Reading a Minibinder Interface on a DksA C4-Type Domain Protein

The target is a bacterial DksA C4-type domain-containing protein, possibly a single domain of it. Its site combines a strand near the N-terminus, the loop and strand that follow, and a helical stretch near the C-terminus. Every structure here is a model, so read each effect on binding as a prediction, not a measurement.

Target sequence: MMIELWFPPKTRPSFVLVDEDGNDEVGAELTDAEVYCDLCNADIPLRPVPVVSGYALCLECLPKIEPKWERQVTPLLKLIWQTQMASE

Starting minibinder, 83 residues: GSLIMIRRRLSKNVILEIAFEIDDGYSIDVLITFINGDDELGIYMPFEYTEEEFERVMKNEKSFVRYHERKALMYYEVWPKNL

The binder's fourth strand initially pairs with target Ile3, Leu5 and Phe7, while its second helix meets target Leu76, Leu79 and Ile80. Edits always refer to the binder. Each mutant is built from and compared with the current lead, the best design so far.

Problem 1. What do S63L and W79S in the second helix do alongside L83Y at the C-terminus?

Solution. They are predicted to be harmful and are dropped. Binder Ser63 only grazes target Leu17, while binder Trp79 brushes target Gln72 and binder Leu83 packs against it. The mutant has no reliable bound arrangement. Shrinking one neighbor of that glutamine while enlarging another may spoil the fit, but the edits cannot be separated.

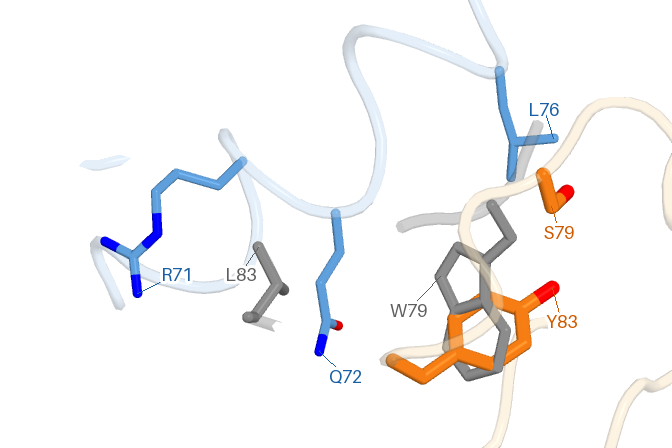
L83Y and W79S are overlaid on the lead's pose near target Arg71, Gln72 and Leu76, with old side chains gray, new ones orange and target residues blue. The close-ups each come from a single predicted structure, whose polar contacts are dashed; a bond that most other predictions lack is treated as absent in the text.

Problem 2. How does the binder fare with F47M in the fourth strand and F64K in the second helix?

Solution. Predicted affinity decreases, so the lead stays. Binder Phe47 has no lasting target contact, and binder Phe64 only skims target Leu17. These sparse contacts do not explain why the mutant cannot be placed confidently; the lost rings may support the binder's own fold.

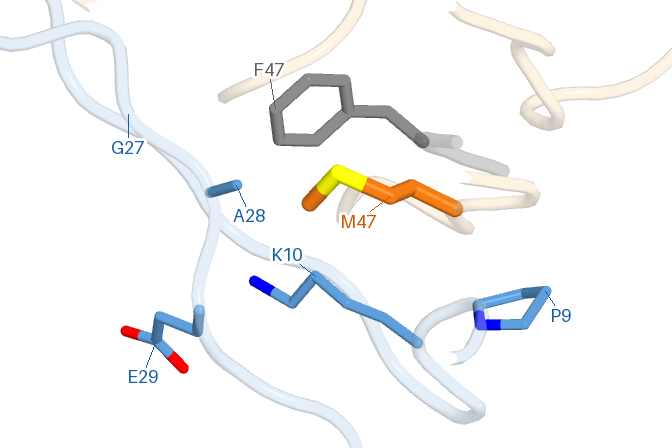
F47M is overlaid on the lead's pose near target Pro9, Lys10 and Glu29.

Problem 3. What follows from E40V in the fourth strand with R56Q in the first helix?

Solution. Computed binding goes down, and neither edit is kept. Binder Glu40 lightly touches target Met1, Met2, Ile3 and Trp69, while binder Arg56 has no consistent partner. With both charges removed, placement becomes uncertain, for reasons the contacts leave open.

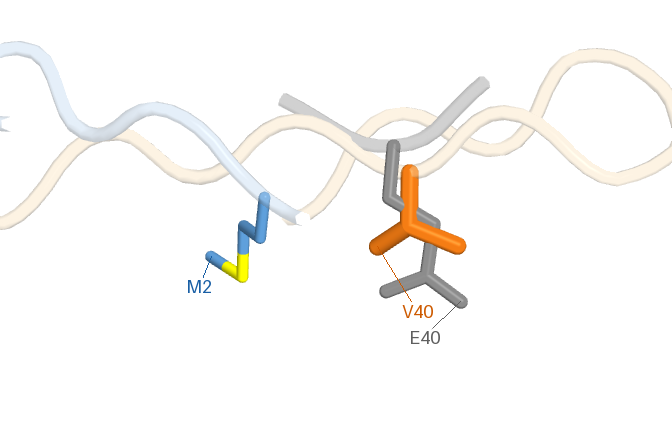
E40V is overlaid on the lead's pose beside target Met2.

Problem 4. What is the effect of Y75L in the second helix?

Solution. This mutant is expected to be a weaker binder and is set aside. Binder Tyr75 rests on target Leu76, Leu79 and Ile80, whereas the leucine version has no dependable pose. Leucine is hydrophobic but shorter, so this patch probably needs the reach and breadth of a ring.

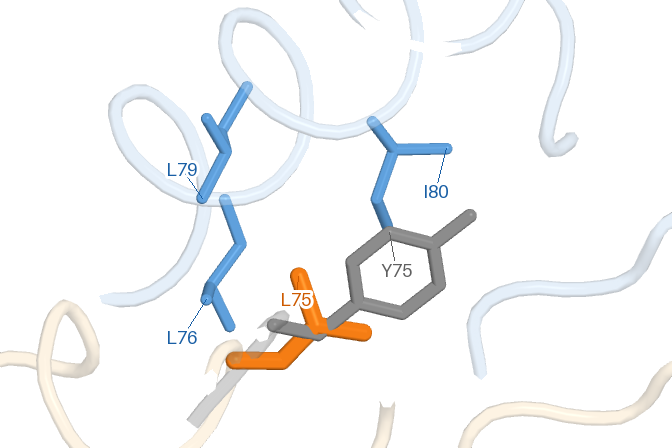
Y75L is shown with target Leu76, Leu79 and Ile80.

Problem 5. How does F34Q in the third strand affect binding?

Solution. It is predicted to be harmful, leaving the lead unchanged. Binder Phe34 makes only glancing contact with target Leu76, yet glutamine leaves the docking unresolved. A polar amide may disturb hydrophobic packing that supports the binding face.

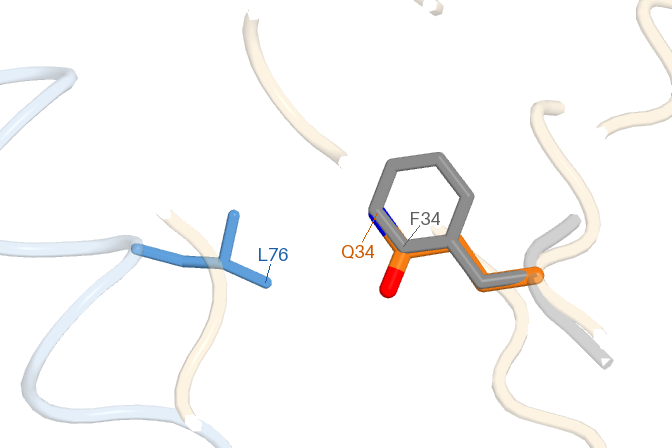
F34Q is overlaid on the lead's pose next to target Leu76.

Problem 6. What happens with E48Q in the fourth strand and E53S in the first helix?

Solution. Predicted affinity decreases, and the pair is discarded. Binder Glu48 lies against target Pro9, and binder Glu53 against target Pro13. The mutant has no trustworthy placement. Losing two negative charges near a loop bearing target Lys10 and Arg12 may contribute.

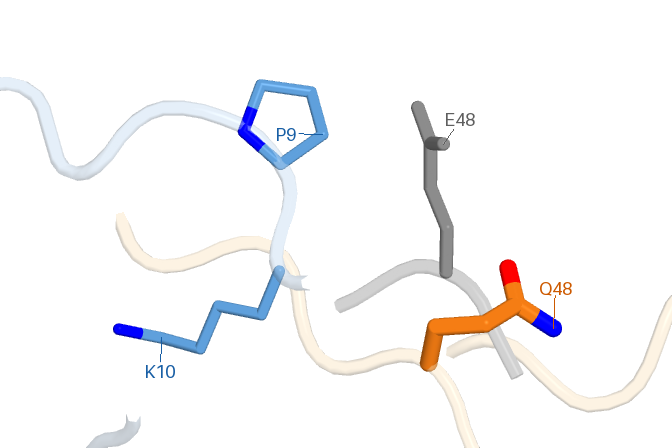
E48Q is shown with target Pro9 and Lys10.

Problem 7. Where do F47Y and E48D in the fourth strand, plus R56E in the first helix, take the design?

Solution. Computed binding goes down, so the lead holds. Of these binder residues, only Glu48 has a steady contact, with target Pro9. Aspartate keeps its charge but shortens its reach, while the other edits add a hydroxyl and reverse a charge. Any could underlie the uncertain docking.

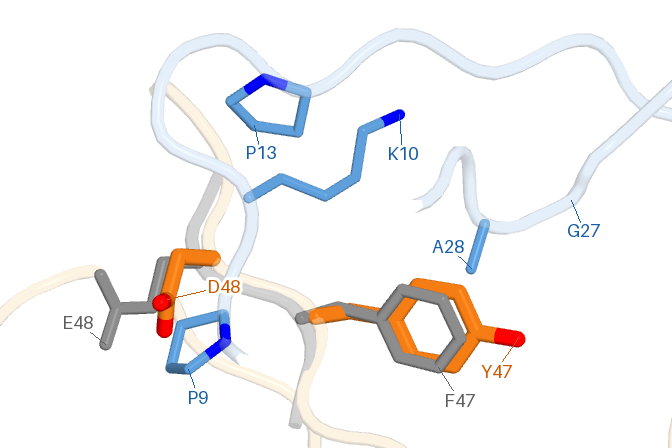
F47Y and E48D are overlaid on the lead's pose near target Pro9, Lys10 and Pro13.

Problem 8. What comes of F34P in the third strand with E48L in the fourth?

Solution. A weaker binder is expected, and both edits are dropped. No convincing pose remains to show what replaces the contacts of binder Phe34 with target Leu76 and binder Glu48 with target Pro9. Proline lacks a backbone NH and may disrupt the sheet. Like glutamine earlier, it also removes the aromatic ring, though here the second edit clouds the cause.

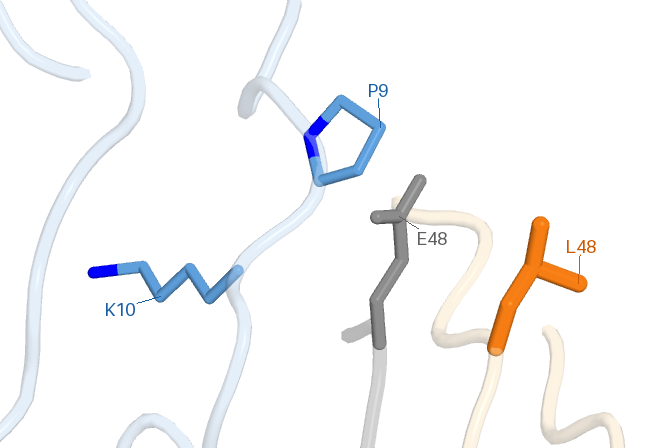
E48L is shown with target Pro9 and Lys10.

Problem 9. How does D39E, at the start of the fourth strand, perform?

Solution. The edit is predicted to be harmful and is not retained. Binder Asp39 forms a salt bridge with target Lys68 and a hydrogen bond with target Gln72. Glutamate carries the same charge, yet the complex becomes uncertain. Its extra methylene probably misplaces the carboxylate.

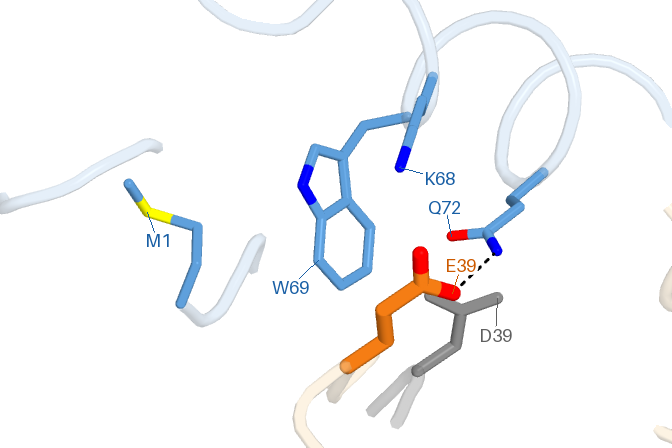
D39E is shown with target Met1, Lys68, Trp69 and Gln72.

Problem 10. What do L41A in the fourth strand, V57I in the first helix and V78I in the second do together?

Solution. Predicted affinity decreases, and the lead stands. Binder Leu41 packs against target Ile3 and Leu5, binder Val78 meets target Leu76 and Leu79, and binder Val57 has no regular partner. The mutant docks without confidence. Alanine could leave a hydrophobic gap, or either isoleucine could crowd its surroundings.

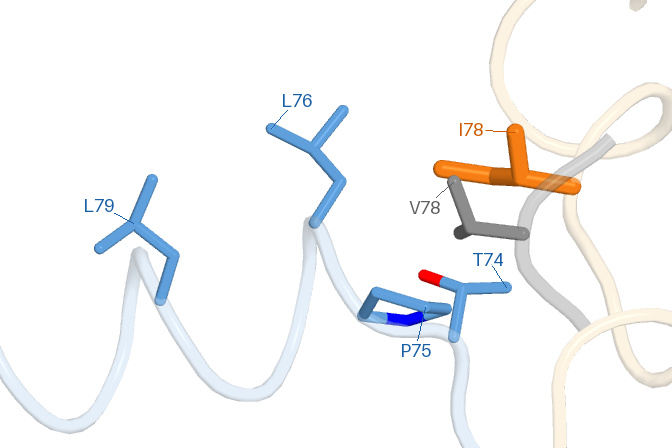
V78I is shown with target Pro75, Leu76 and Leu79.

Problem 11. What results from Y44I in the fourth strand with S63F and W79S in the second helix?

Solution. Computed binding goes down, and none is kept. Binder Tyr44 covers target Glu4 and Trp6 while its backbone pairs with target Leu5 and Phe7. Binder Ser63 and Trp79 graze target Leu17 and Gln72, respectively. No clear pose emerges. Isoleucine suits strands but cannot supply a broad ring, one possible cause among these changes.

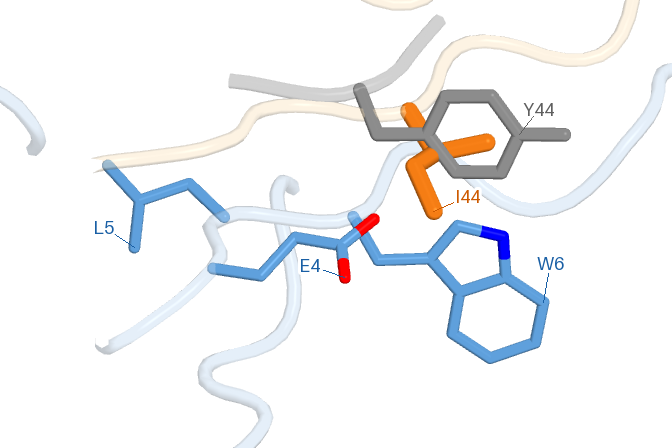
Y44I is overlaid on the lead's pose beside target Glu4, Leu5 and Trp6.

Problem 12. How do E21F in the second strand, D38E in a loop and G42R in the fourth strand fare?

Solution. Predicted affinity increases, and this mutant becomes the current lead. Binder Arg42 keeps glycine's backbone bonds to target Ile3 and Leu5 and adds packing on target Met2. Binder Glu38 gains a backbone bond to target Met1, and binder Val78 now meets target Pro75. Binder position 21 still has no steady contact. Longer strand pairing and replacement of a flexible glycine are plausible reasons, though no edit is isolated.

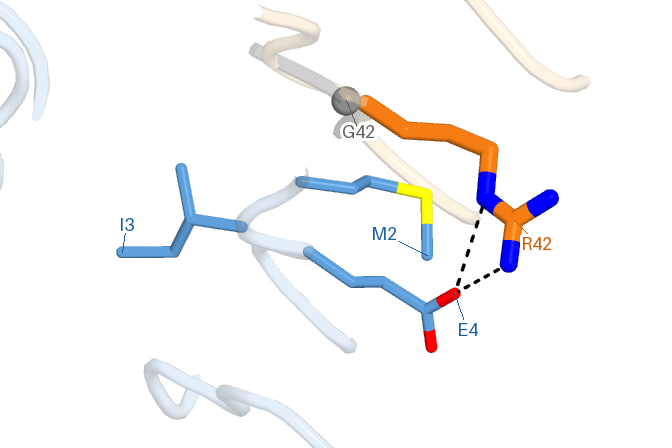
G42R is shown with target Met2, Ile3 and Glu4.

Problem 13. What is the effect of K71L and P80Y, both in the second helix?

Solution. The mutant is expected to be a much stronger binder and takes over as the current lead. Binder Leu71 packs on target Thr83, where lysine had no stable contact, while binder Tyr80 gives up proline's contact with target Gln72. Binder Leu41, Ile43 and Met45 gain target Leu76, Ile80 and Gln84, respectively, and Ile43 leaves target Phe7. A nonpolar leucine, removal of a helix-straining proline, or both may seat the binder more closely against the target helix.

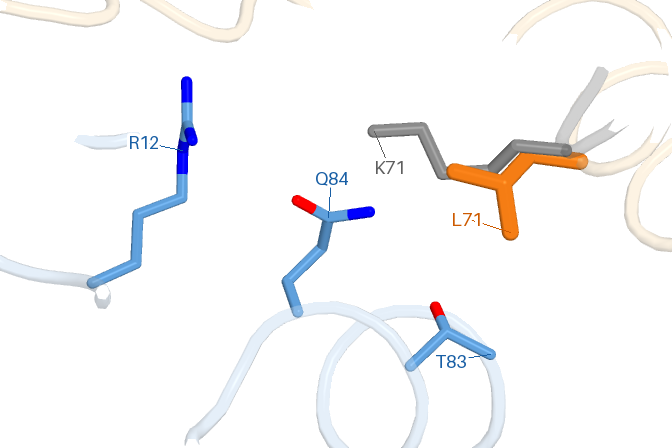
K71L is shown with target Arg12, Thr83 and Gln84.

Problem 14. What happens with D39H and E40M in the fourth strand and L71V in the second helix?

Solution. Computed binding goes down sharply, so the lead stays. There, binder Asp39 pairs with target Lys68 and touches target Trp69. Binder Glu40 bonds through its backbone to target Met1 and Ile3, and binder Leu71 meets target Thr83. The mutant cannot be placed reliably. Histidine removes the salt bridge's negative charge and valine is shorter and less suited to helices, but blame cannot be divided.

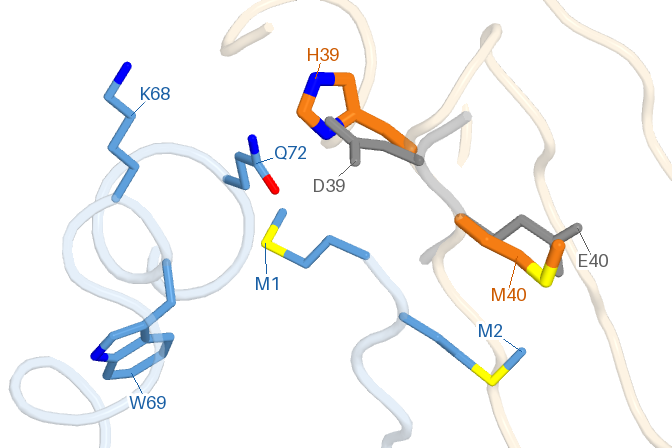
E40M and D39H are shown with target Met1, Met2, Lys68 and Trp69.

Problem 15. How does the design respond to Y44M and P46L in the fourth strand with Y67R in the second helix?

Solution. The set is predicted to be very harmful and is discarded. Binder Met44 preserves tyrosine's contacts. Binder Leu46 touches target Pro9, giving up proline's packing on target Phe7 and backbone bond to target Arg12. Binder Arg67 loses tyrosine's contact with target Phe15. The pose shifts: binder Leu41, Ile43 and Met45 leave the target helix, and a new salt bridge from binder Arg42 to target Glu4 apparently cannot compensate.

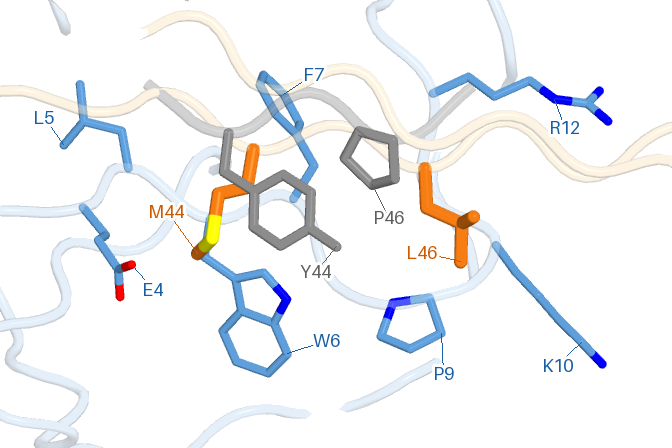
Y44M and P46L are shown with target Glu4, Trp6, Phe7, Pro9 and Arg12.

Problem 16. What does P46G in the fourth strand do alone?

Solution. Predicted affinity decreases steeply, and proline stays. Binder Gly46 makes a backbone bond with target Phe7 but loses proline's packing there and its bond to target Arg12. Binder Leu41, Ile43 and Met45 again leave the target helix, with Leu41 and Ile43 settling on target Leu5 and Phe7. Since the leucine mutant shares this pattern, proline's rigid ring probably holds the strand in position.

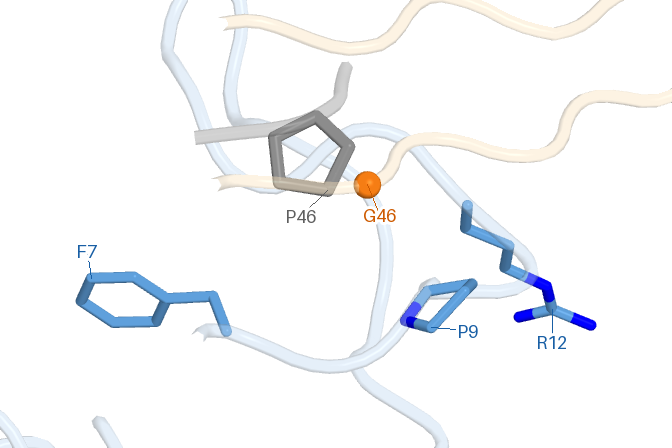
P46G is shown with target Phe7, Pro9 and Arg12.

Problem 17. What follows from Y49F at the end of the fourth strand?

Solution. It is predicted to be helpful and joins the current lead. Binder Tyr49 touches target Ser14 and hydrogen-bonds to the backbone of target Phe15; phenylalanine instead packs against Phe15. Binder Glu53 and Arg56 gain salt bridges to target Arg12 and Asp19, respectively. Binder Met45 moves from target Gln84 to Pro13, and binder Leu71 and Tyr75 lose target Thr83. Removing the hydroxyl seems to allow a better fit against this loop and strand.

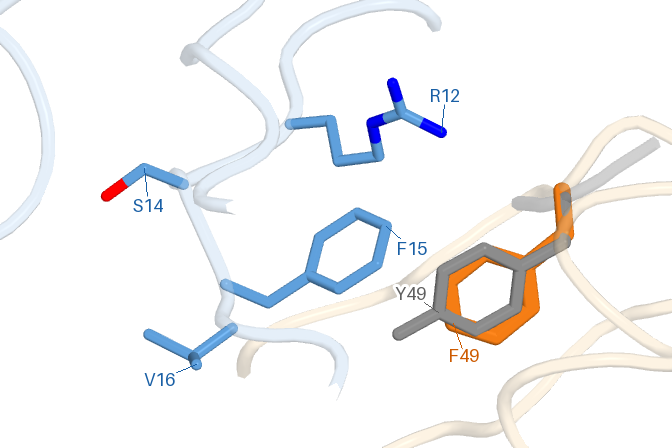
Y49F is shown with target Arg12, Ser14, Phe15 and Val16.

Problem 18. How do N82H and L83F at the C-terminus fare?

Solution. Computed binding goes down substantially, and neither is kept. Binder His82 still touches target Pro75 but lacks asparagine's backbone bond to target Arg71. Binder Phe83 meets target Gln72 as leucine did. Farther away, binder Ile43, Pro46 and Phe47 lose target Ile80, Phe7 and Pro13, respectively, despite gains on target Leu5 and Leu17. The bulkier end may unsettle the wider interface.

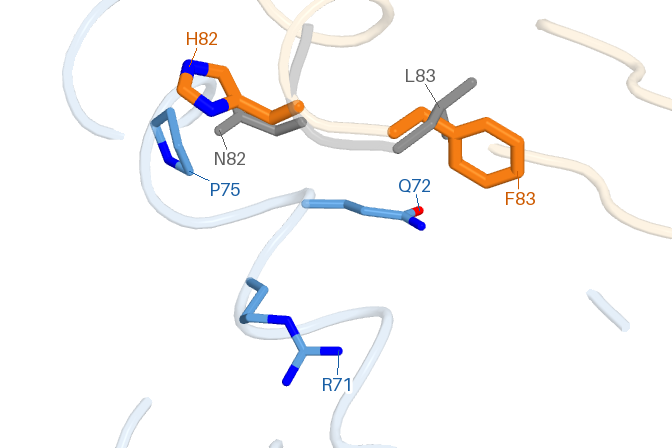
N82H and L83F are shown with target Arg71, Gln72 and Pro75.

The best design is mutant 17, carrying E21F, D38E, G42R, Y49F, K71L and P80Y. It has a confidently modeled interface and is expected to be a much stronger binder than the start.

Final sequence: GSLIMIRRRLSKNVILEIAFFIDDGYSIDVLITFINGEDELRIYMPFEFTEEEFERVMKNEKSFVRYHERLALMYYEVWYKNL

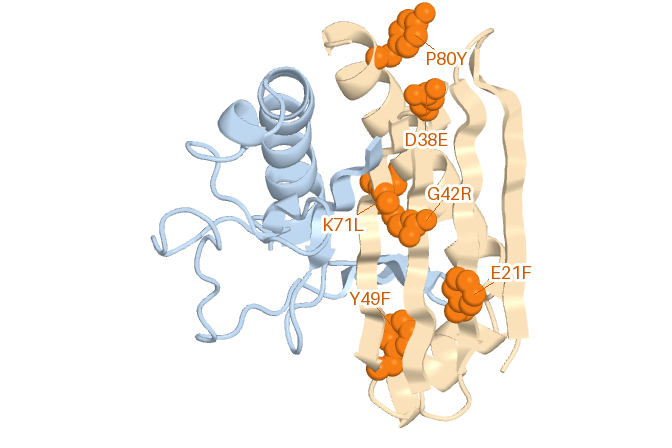
The final complex shows the target in pale blue and the binder in pale orange, with side chains that differ from the start as orange spheres.

The predictions favor a binder strand paired with target Met1 through Phe7, with hydrophobic binder Leu41 and Ile43 also reaching target Leu76 and Ile80. They favor a short acid at binder position 39 for target Lys68, proline at 46, and phenylalanine at 49 against target Phe15. Binder Tyr75 supplies a broad ring for target Leu76, Leu79 and Ile80. Binder Glu53 and Arg56 complement target Arg12 and Asp19. Support for binder Arg42, Leu71 and Tyr80 comes only from combined edits.

The models argue against lengthening binder Asp39, shrinking Tyr75, making Phe34 polar, loosening Pro46, or enlarging the last two residues together. Above all, they disfavor trading away contact between the binder's strand and the target's helix: each mutant that loses the packing of binder Ile43 on target Ile80 is predicted to bind much more weakly.